Client: The target is a GntR family transcriptional regulator from Thermoactinomycetaceae: MQLPIQVKLDHPMPIYQQIQDQLSQLILSGQLPPGSPLPSIRALAINLSCSIITTKRAYQELEQKGLIVVKQGRGTFVSSLEEIDVPSAQQKEIEKAIQELFLFLKRIHASPEKVETIFMKQLHSFQKWHLEKTEEDT

The starting minibinder is: MSPLELARRIREIIREIERAGGDGADRVLRLLIELYAEFPRERGYSFEQTTAALERLGRQILRLFDRDERRENN

Structure prediction before any mutation:
Amino acid sequence: MQLPIQVKLDHPMPIYQQIQDQLSQLILSGQLPPGSPLPSIRALAINLSCSIITTKRAYQELEQKGLIVVKQGRGTFVSSLEEIDVPSAQQKEIEKAIQELFLFLKRIHASPEKVETIFMKQLHSFQKWHLEKTEEDT
Amino acid sequence: MSPLELARRIREIIREIERAGGDGADRVLRLLIELYAEFPRERGYSFEQTTAALERLGRQILRLFDRDERRENN
């Protein structure tokens, strides 16, 4: 798997930070959606012609920011809510609750078009509220 | 908040709105978004990660409508 990132050896920014910034941009822009697999540290180091130590540092910084998660025995992935380390029984309880929500929406005769419209409206309001709260806390 | 606590609170919101009666779609979806956003914020997820997760949740709900519609037509 190849990522559309490049490192510049003569740039004043450290190489690990260049990797971190470009991966963050891909994740935040949605070009790497939640749950996407990422190359191994070794594979990325080979592709970018940089040290394993440098690449490991970049992945460690991204993991500390919550943007990626390491799944033991399966690799490294872009973080998502469903991929927080949760026992499968607990994950199934969340899925059941979402199914119960779907059944409730059906019982009140919410069409899929109505649900999409309402959800996007409420999501937009949440985004506006979050931006105002962040300015207040600053 | 644990994943089990998140699931319990989702069910609680549904029951409270169901008992109140009327058209609760706006209320349940608003409360779900606020609750679902609280969980990743406590774990250090960025605003953009939280937004992406919420958009995925919405698509998951809509996919359940699509699957159910296909079963009703068969």

Consultant: The structures and binding changes are not measured; both come from a computational model that evaluates predicted interfaces.

Client: What does leucine 64 to glutamine do in the binder's third helix?

Consultant: The calculation disfavors it, so the starting design remains the current lead. Leu64 rests against the target's Phe102, and a polar amide probably suits that aromatic surface less well. The variant has no reliable pose to confirm this.

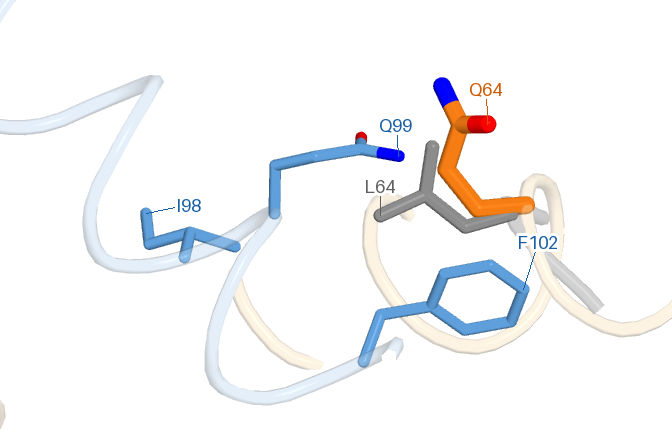
Leucine 64 to glutamine overlaid on the earlier pose near target Phe102, with the old side chain gray, the new orange and target residues blue. In every panel, a dashed line is a polar contact in that particular model; the text goes by what most predictions agree on, which may be fewer bonds.

Client: And arginine 56 to tyrosine with aspartate 68 to glutamine, in that same helix?

Consultant: The pair is disfavored. Binder Arg56 forms a salt bridge with target Glu82, and binder Asp68 with target Lys106. Neutral replacements cannot keep those bridges, but the variant's placement is uncertain and neither edit can be singled out.

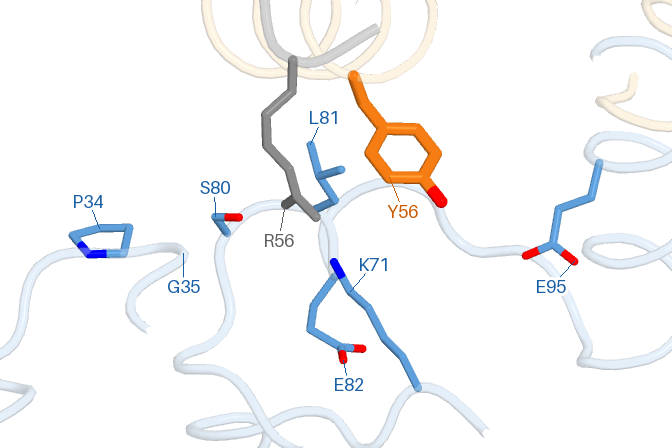
Arginine 56 to tyrosine, with target Leu81 and Glu82.

Client: How about arginine 43 to lysine, in the second helix?

Consultant: It is disfavored too. Arg43 only grazes the target's Ile84, and lysine keeps the charge. With no dependable new pose, the contacts offer no explanation.

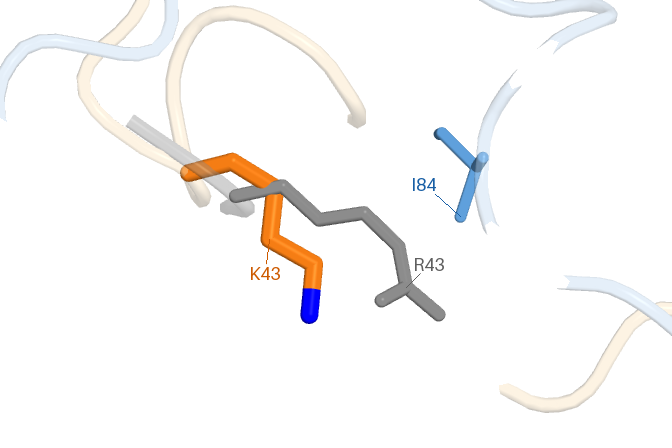
Arginine 43 to lysine overlaid on the earlier pose, beside target Ile84.

Client: What about isoleucine 14 to phenylalanine, in the first helix, plus arginine 56 to aspartate?

Consultant: The calculation disfavors this combination. Ile14 nestles against target Glu100, Leu101 and Phe104, where a ring might be too bulky, while aspartate could repel target Glu82. Both ideas are tentative, since the model cannot place the variant confidently.

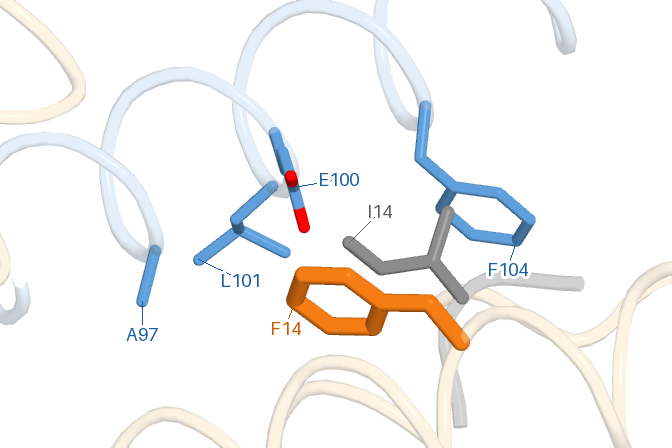
Isoleucine 14 to phenylalanine, with target Glu100, Leu101 and Phe104.

Client: Aspartate 26 to serine, in the second helix, with isoleucine 61 to arginine, in the third?

Consultant: Together they are disfavored. Asp26 lies against target Ile118, and Ile61 against target Leu101. Putting a charge on that hydrophobic surface could be costly, though the pose is unresolved and serine may contribute.

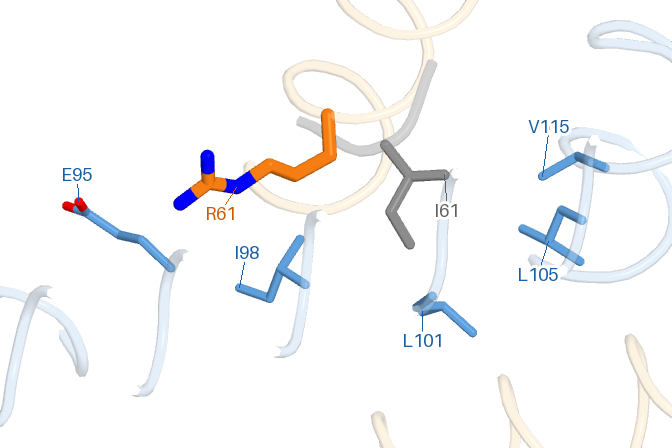
Isoleucine 61 to arginine overlaid on the earlier pose, near target Ile98 and Leu101.

Client: How does arginine 11 to tyrosine fare in the first helix?

Consultant: This edit is disfavored by the calculation. Arg11 makes salt bridges with target Glu93 and Glu100 and a hydrogen bond to the Glu93 backbone. No trustworthy pose emerges with tyrosine, but this acidic patch likely wants a positive charge.

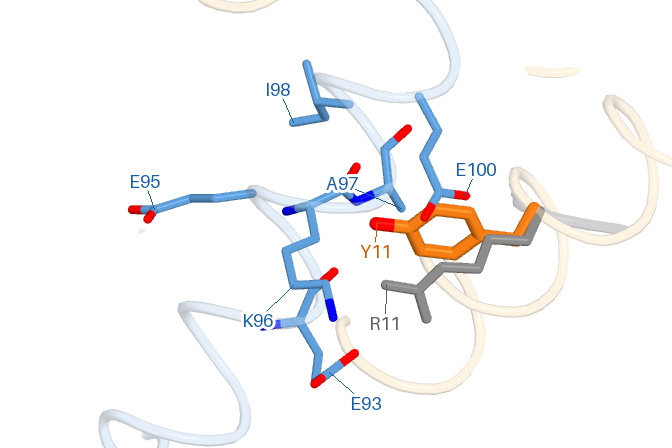
Arginine 11 to tyrosine overlaid on the earlier pose, near target Glu93 and Glu100.

Client: What about aspartate 26 to glutamate?

Consultant: The calculation favors it, making this variant the current lead. Glu26 keeps the contact with target Ile118 and adds a hydrogen bond to target Gln122, presumably because it reaches farther. Elsewhere, binder Leu62 loses touch with target Val115.

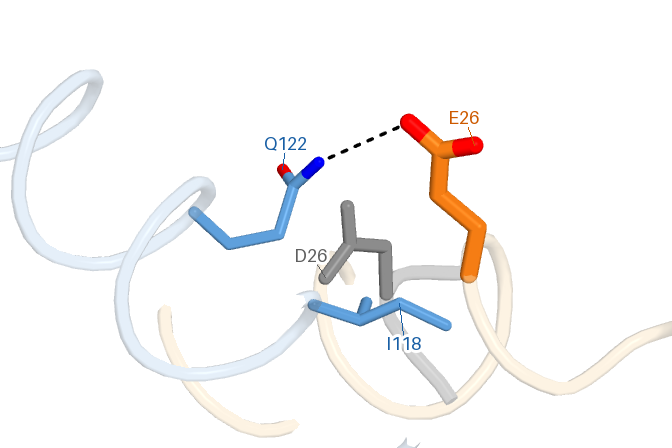
Aspartate 26 to glutamate, with target Ile118 and Gln122.

Client: And proline 40 to glutamine, in the second helix?

Consultant: It is favored and joins Glu26 in the current lead. Neither residue touches the target consistently, so direct contacts don't explain the gain; removing proline may steady the helix. Binder Phe47 picks up target Phe126, while binder Ala7 and Ile61 let go of target Ile94 and Leu101, respectively.

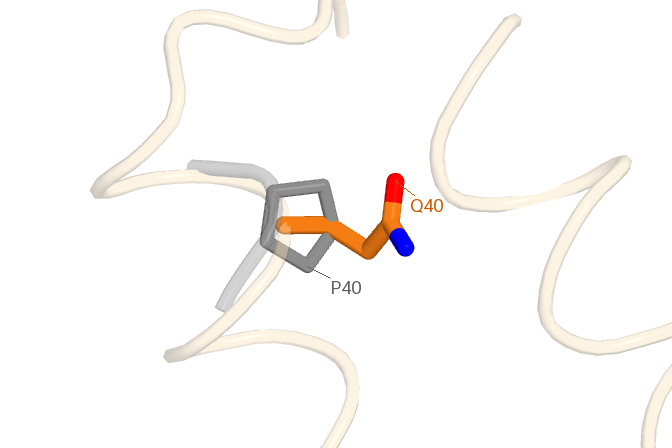
Proline 40 to glutamine, with the old binder overlaid on the new pose and no target residue nearby.

Client: Threonine 51 to isoleucine with arginine 56 to glycine, both in the third helix?

Consultant: The pair is favored, and both edits enter the current lead. Thr51 touches target Gln127; the more hydrophobic Ile51 also reaches target Phe126. Arg56 by now has no stable partner, and Gly56 just brushes target Leu28 and Ser29. Its small size may let the helix approach, since binder Tyr45 and Ala53 now meet Leu28 and binder Arg59 hydrogen-bonds to the Ser29 backbone. Neither edit earns the credit alone.

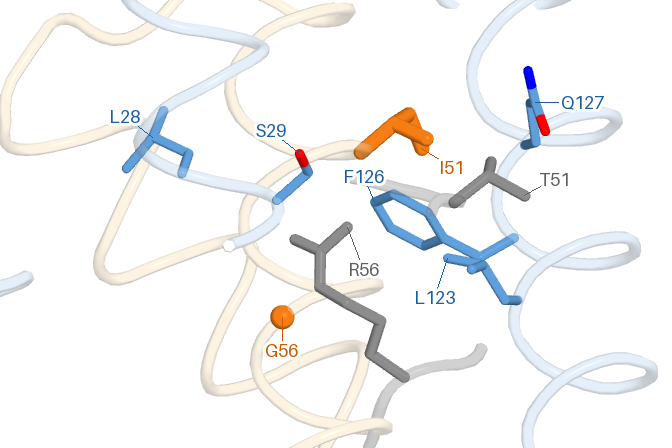
Threonine 51 to isoleucine and arginine 56 to glycine, with target Leu28, Ser29, Phe126 and Gln127.

Client: What of glutamate 26 to glycine with arginine 30 to phenylalanine, in the second helix?

Consultant: The calculation disfavors this variant. Glycine gives up Glu26's hold on target Ile118, Lys121 and Gln122, including a salt bridge and a hydrogen bond. Phe30 lies against target Ser125 and Phe126, whereas Arg30 meets Gln122, and the pose shifts. The new packing apparently cannot offset the losses.

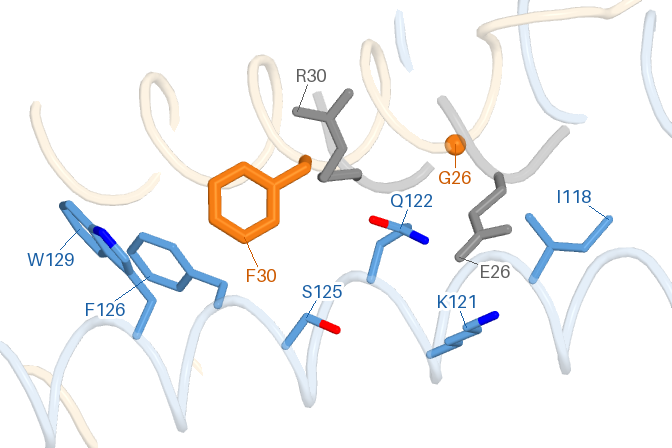
Glutamate 26 to glycine and arginine 30 to phenylalanine, with target Lys121, Gln122, Ser125 and Phe126.

Client: Isoleucine 51 to proline together with glutamate 55 to proline?

Consultant: That is strongly disfavored. Ile51's packing on target Phe126 and Gln127 disappears, along with Glu55's faint contacts and binder Arg59's bond to target Ser29. Proline cannot donate a backbone hydrogen bond, so these edits probably distort the third helix.

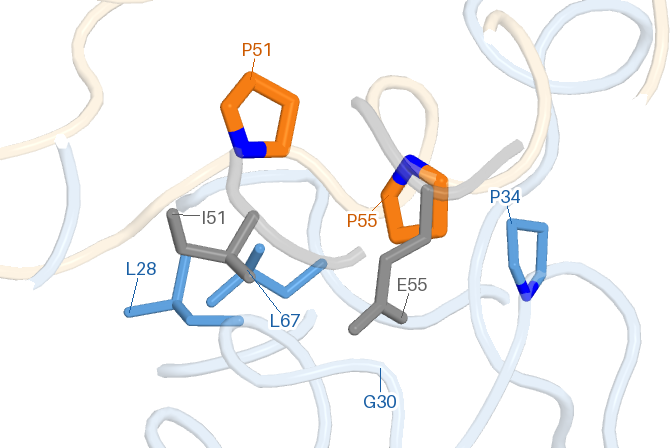
Isoleucine 51 to proline and glutamate 55 to proline, with the old binder overlaid on the new pose near target Leu28 and Leu67.

Client: And isoleucine 14 to valine with glutamate 18 to phenylalanine, in the first helix?

Consultant: The calculation disfavors them by a wide margin. The shorter Val14 keeps target Leu101 and Phe104 but misses Glu100. Phe18 still touches Phe104, yet cannot replace Glu18's salt bridge with target Arg107. Binder Asp23 also loses its bridge to target Lys114, so weaker charge pairing may be part of the cost.

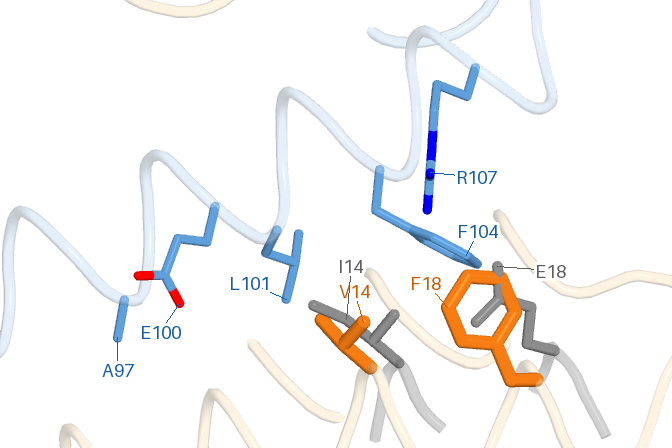
Isoleucine 14 to valine and glutamate 18 to phenylalanine, with target Leu101, Phe104 and Arg107.

Client: What if arginine 11 to tyrosine accompanies aspartate 68 to glycine?

Consultant: The variant is heavily disfavored. Arg11's bridges to target Glu93 and Glu100 vanish, as do Asp68's contacts with target Phe102 and Lys106. Neither replacement finds a lasting partner, and the binder shifts, suggesting that these charges help position it.

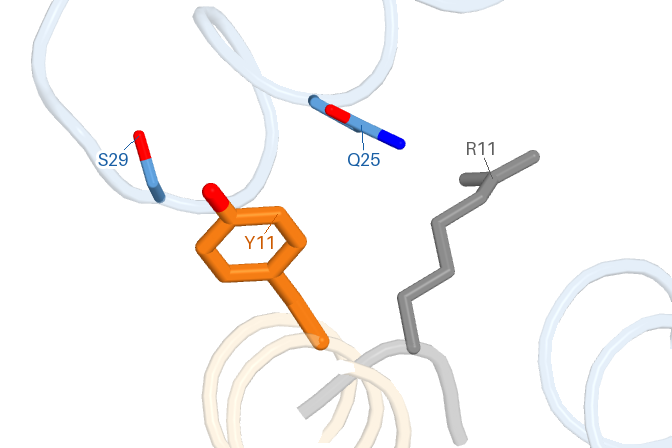
Arginine 11 to tyrosine, with the old binder overlaid on the new pose near target Gln25 and Ser29.

Client: Arginine 41 to lysine, in the second helix, with phenylalanine 65 to asparagine, in the third?

Consultant: These are sharply disfavored. Position 41 makes no persistent contact either way. Phe65 fits among target Phe102, Leu105, Pro112 and Val115, while the small, polar Asn65 retains only Pro112. Vacating that hydrophobic pocket is the likelier cause, though the edits come together.

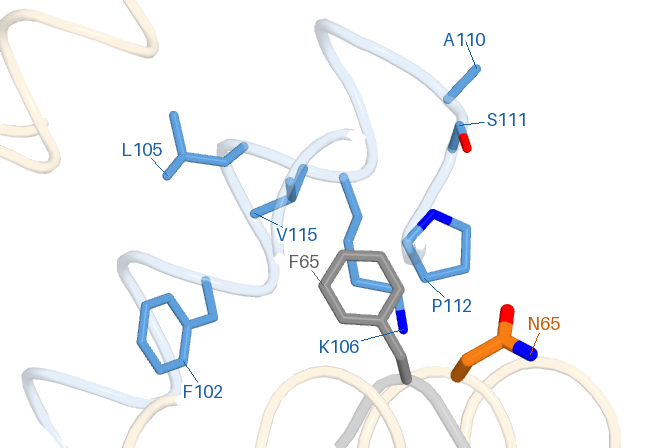
Phenylalanine 65 to asparagine, with target Phe102, Leu105, Pro112 and Val115.

Client: How about phenylalanine 47 to leucine, in the third helix?

Consultant: The calculation is essentially indifferent, and the current lead keeps Phe47. Leucine holds on to target His130 and trades Gln127 for Phe126 and Leu131, so either hydrophobic side chain seems to serve.

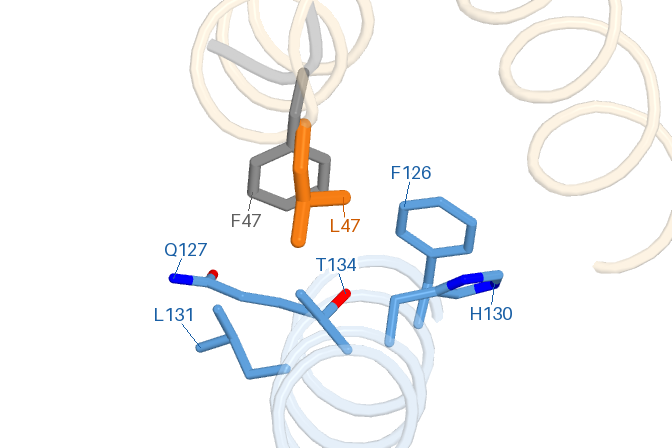
Phenylalanine 47 to leucine, with target Phe126, Gln127, His130 and Leu131.

Client: And leucine 4 to valine with isoleucine 14 to lysine, both in the first helix?

Consultant: The combination is greatly disfavored. Leu4 leans on target Gln90 and Glu93, whereas Val4 scarcely reaches Gln90. Lys14 keeps target Phe104 but loses Glu100 and Leu101, and binder Glu18's bridge to target Arg107 breaks. Shorter reach and a charge on hydrophobic ground may both hurt.

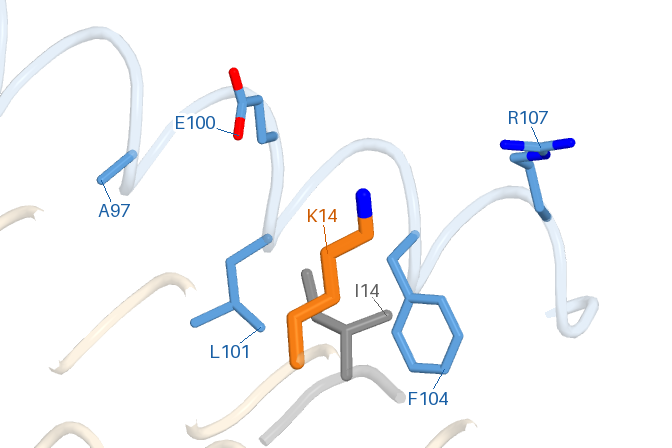
Isoleucine 14 to lysine, with target Glu100, Leu101 and Phe104.

Client: Which design comes out best overall?

Consultant: The one carrying Glu26, Gln40, Ile51 and Gly56, which the calculation strongly favors over the start, with a confidently predicted interface: MSPLELARRIREIIREIERAGGDGAERVLRLLIELYAEFQRERGYSFEQTIAALEGLGRQILRLFDRDERRENN

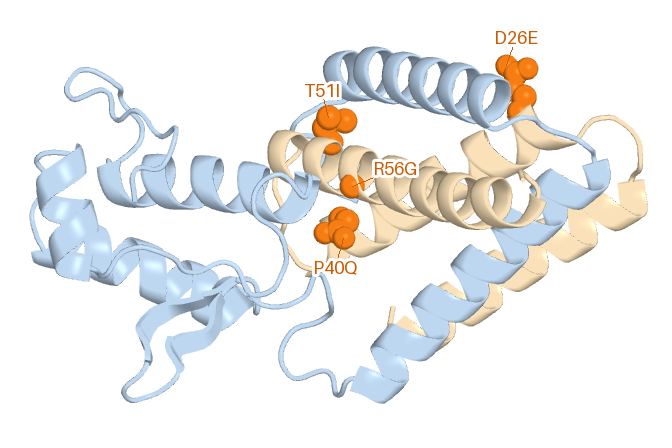
The final complex, with the target pale blue, the binder pale orange and side chains that differ from the start as orange spheres.

Client: What does this target want from a binder?

Consultant: The predictions favor hydrophobic packing bordered by matched charges. Keep binder Ile14 against target Leu101 and Phe104, and binder Leu64 and Phe65 around target Phe102. Binder Ile33 and Ile51 cover target Phe126, while nearby position 47 accepts phenylalanine or leucine.

Around that core, the favored design pairs binder Arg11 with target Glu93 and Glu100. Its acidic Glu18, Glu26 and Asp68 meet target Arg107, Lys121 and Lys106, respectively, with glutamate preferred over aspartate at 26. It also has glutamine rather than proline at 40, and glycine at 56 beside target Leu28.

Much of this evidence comes from paired edits, but the predictions argue against polar or charged side chains on the hydrophobic patches, removing those charge pairs, and putting prolines into the third helix.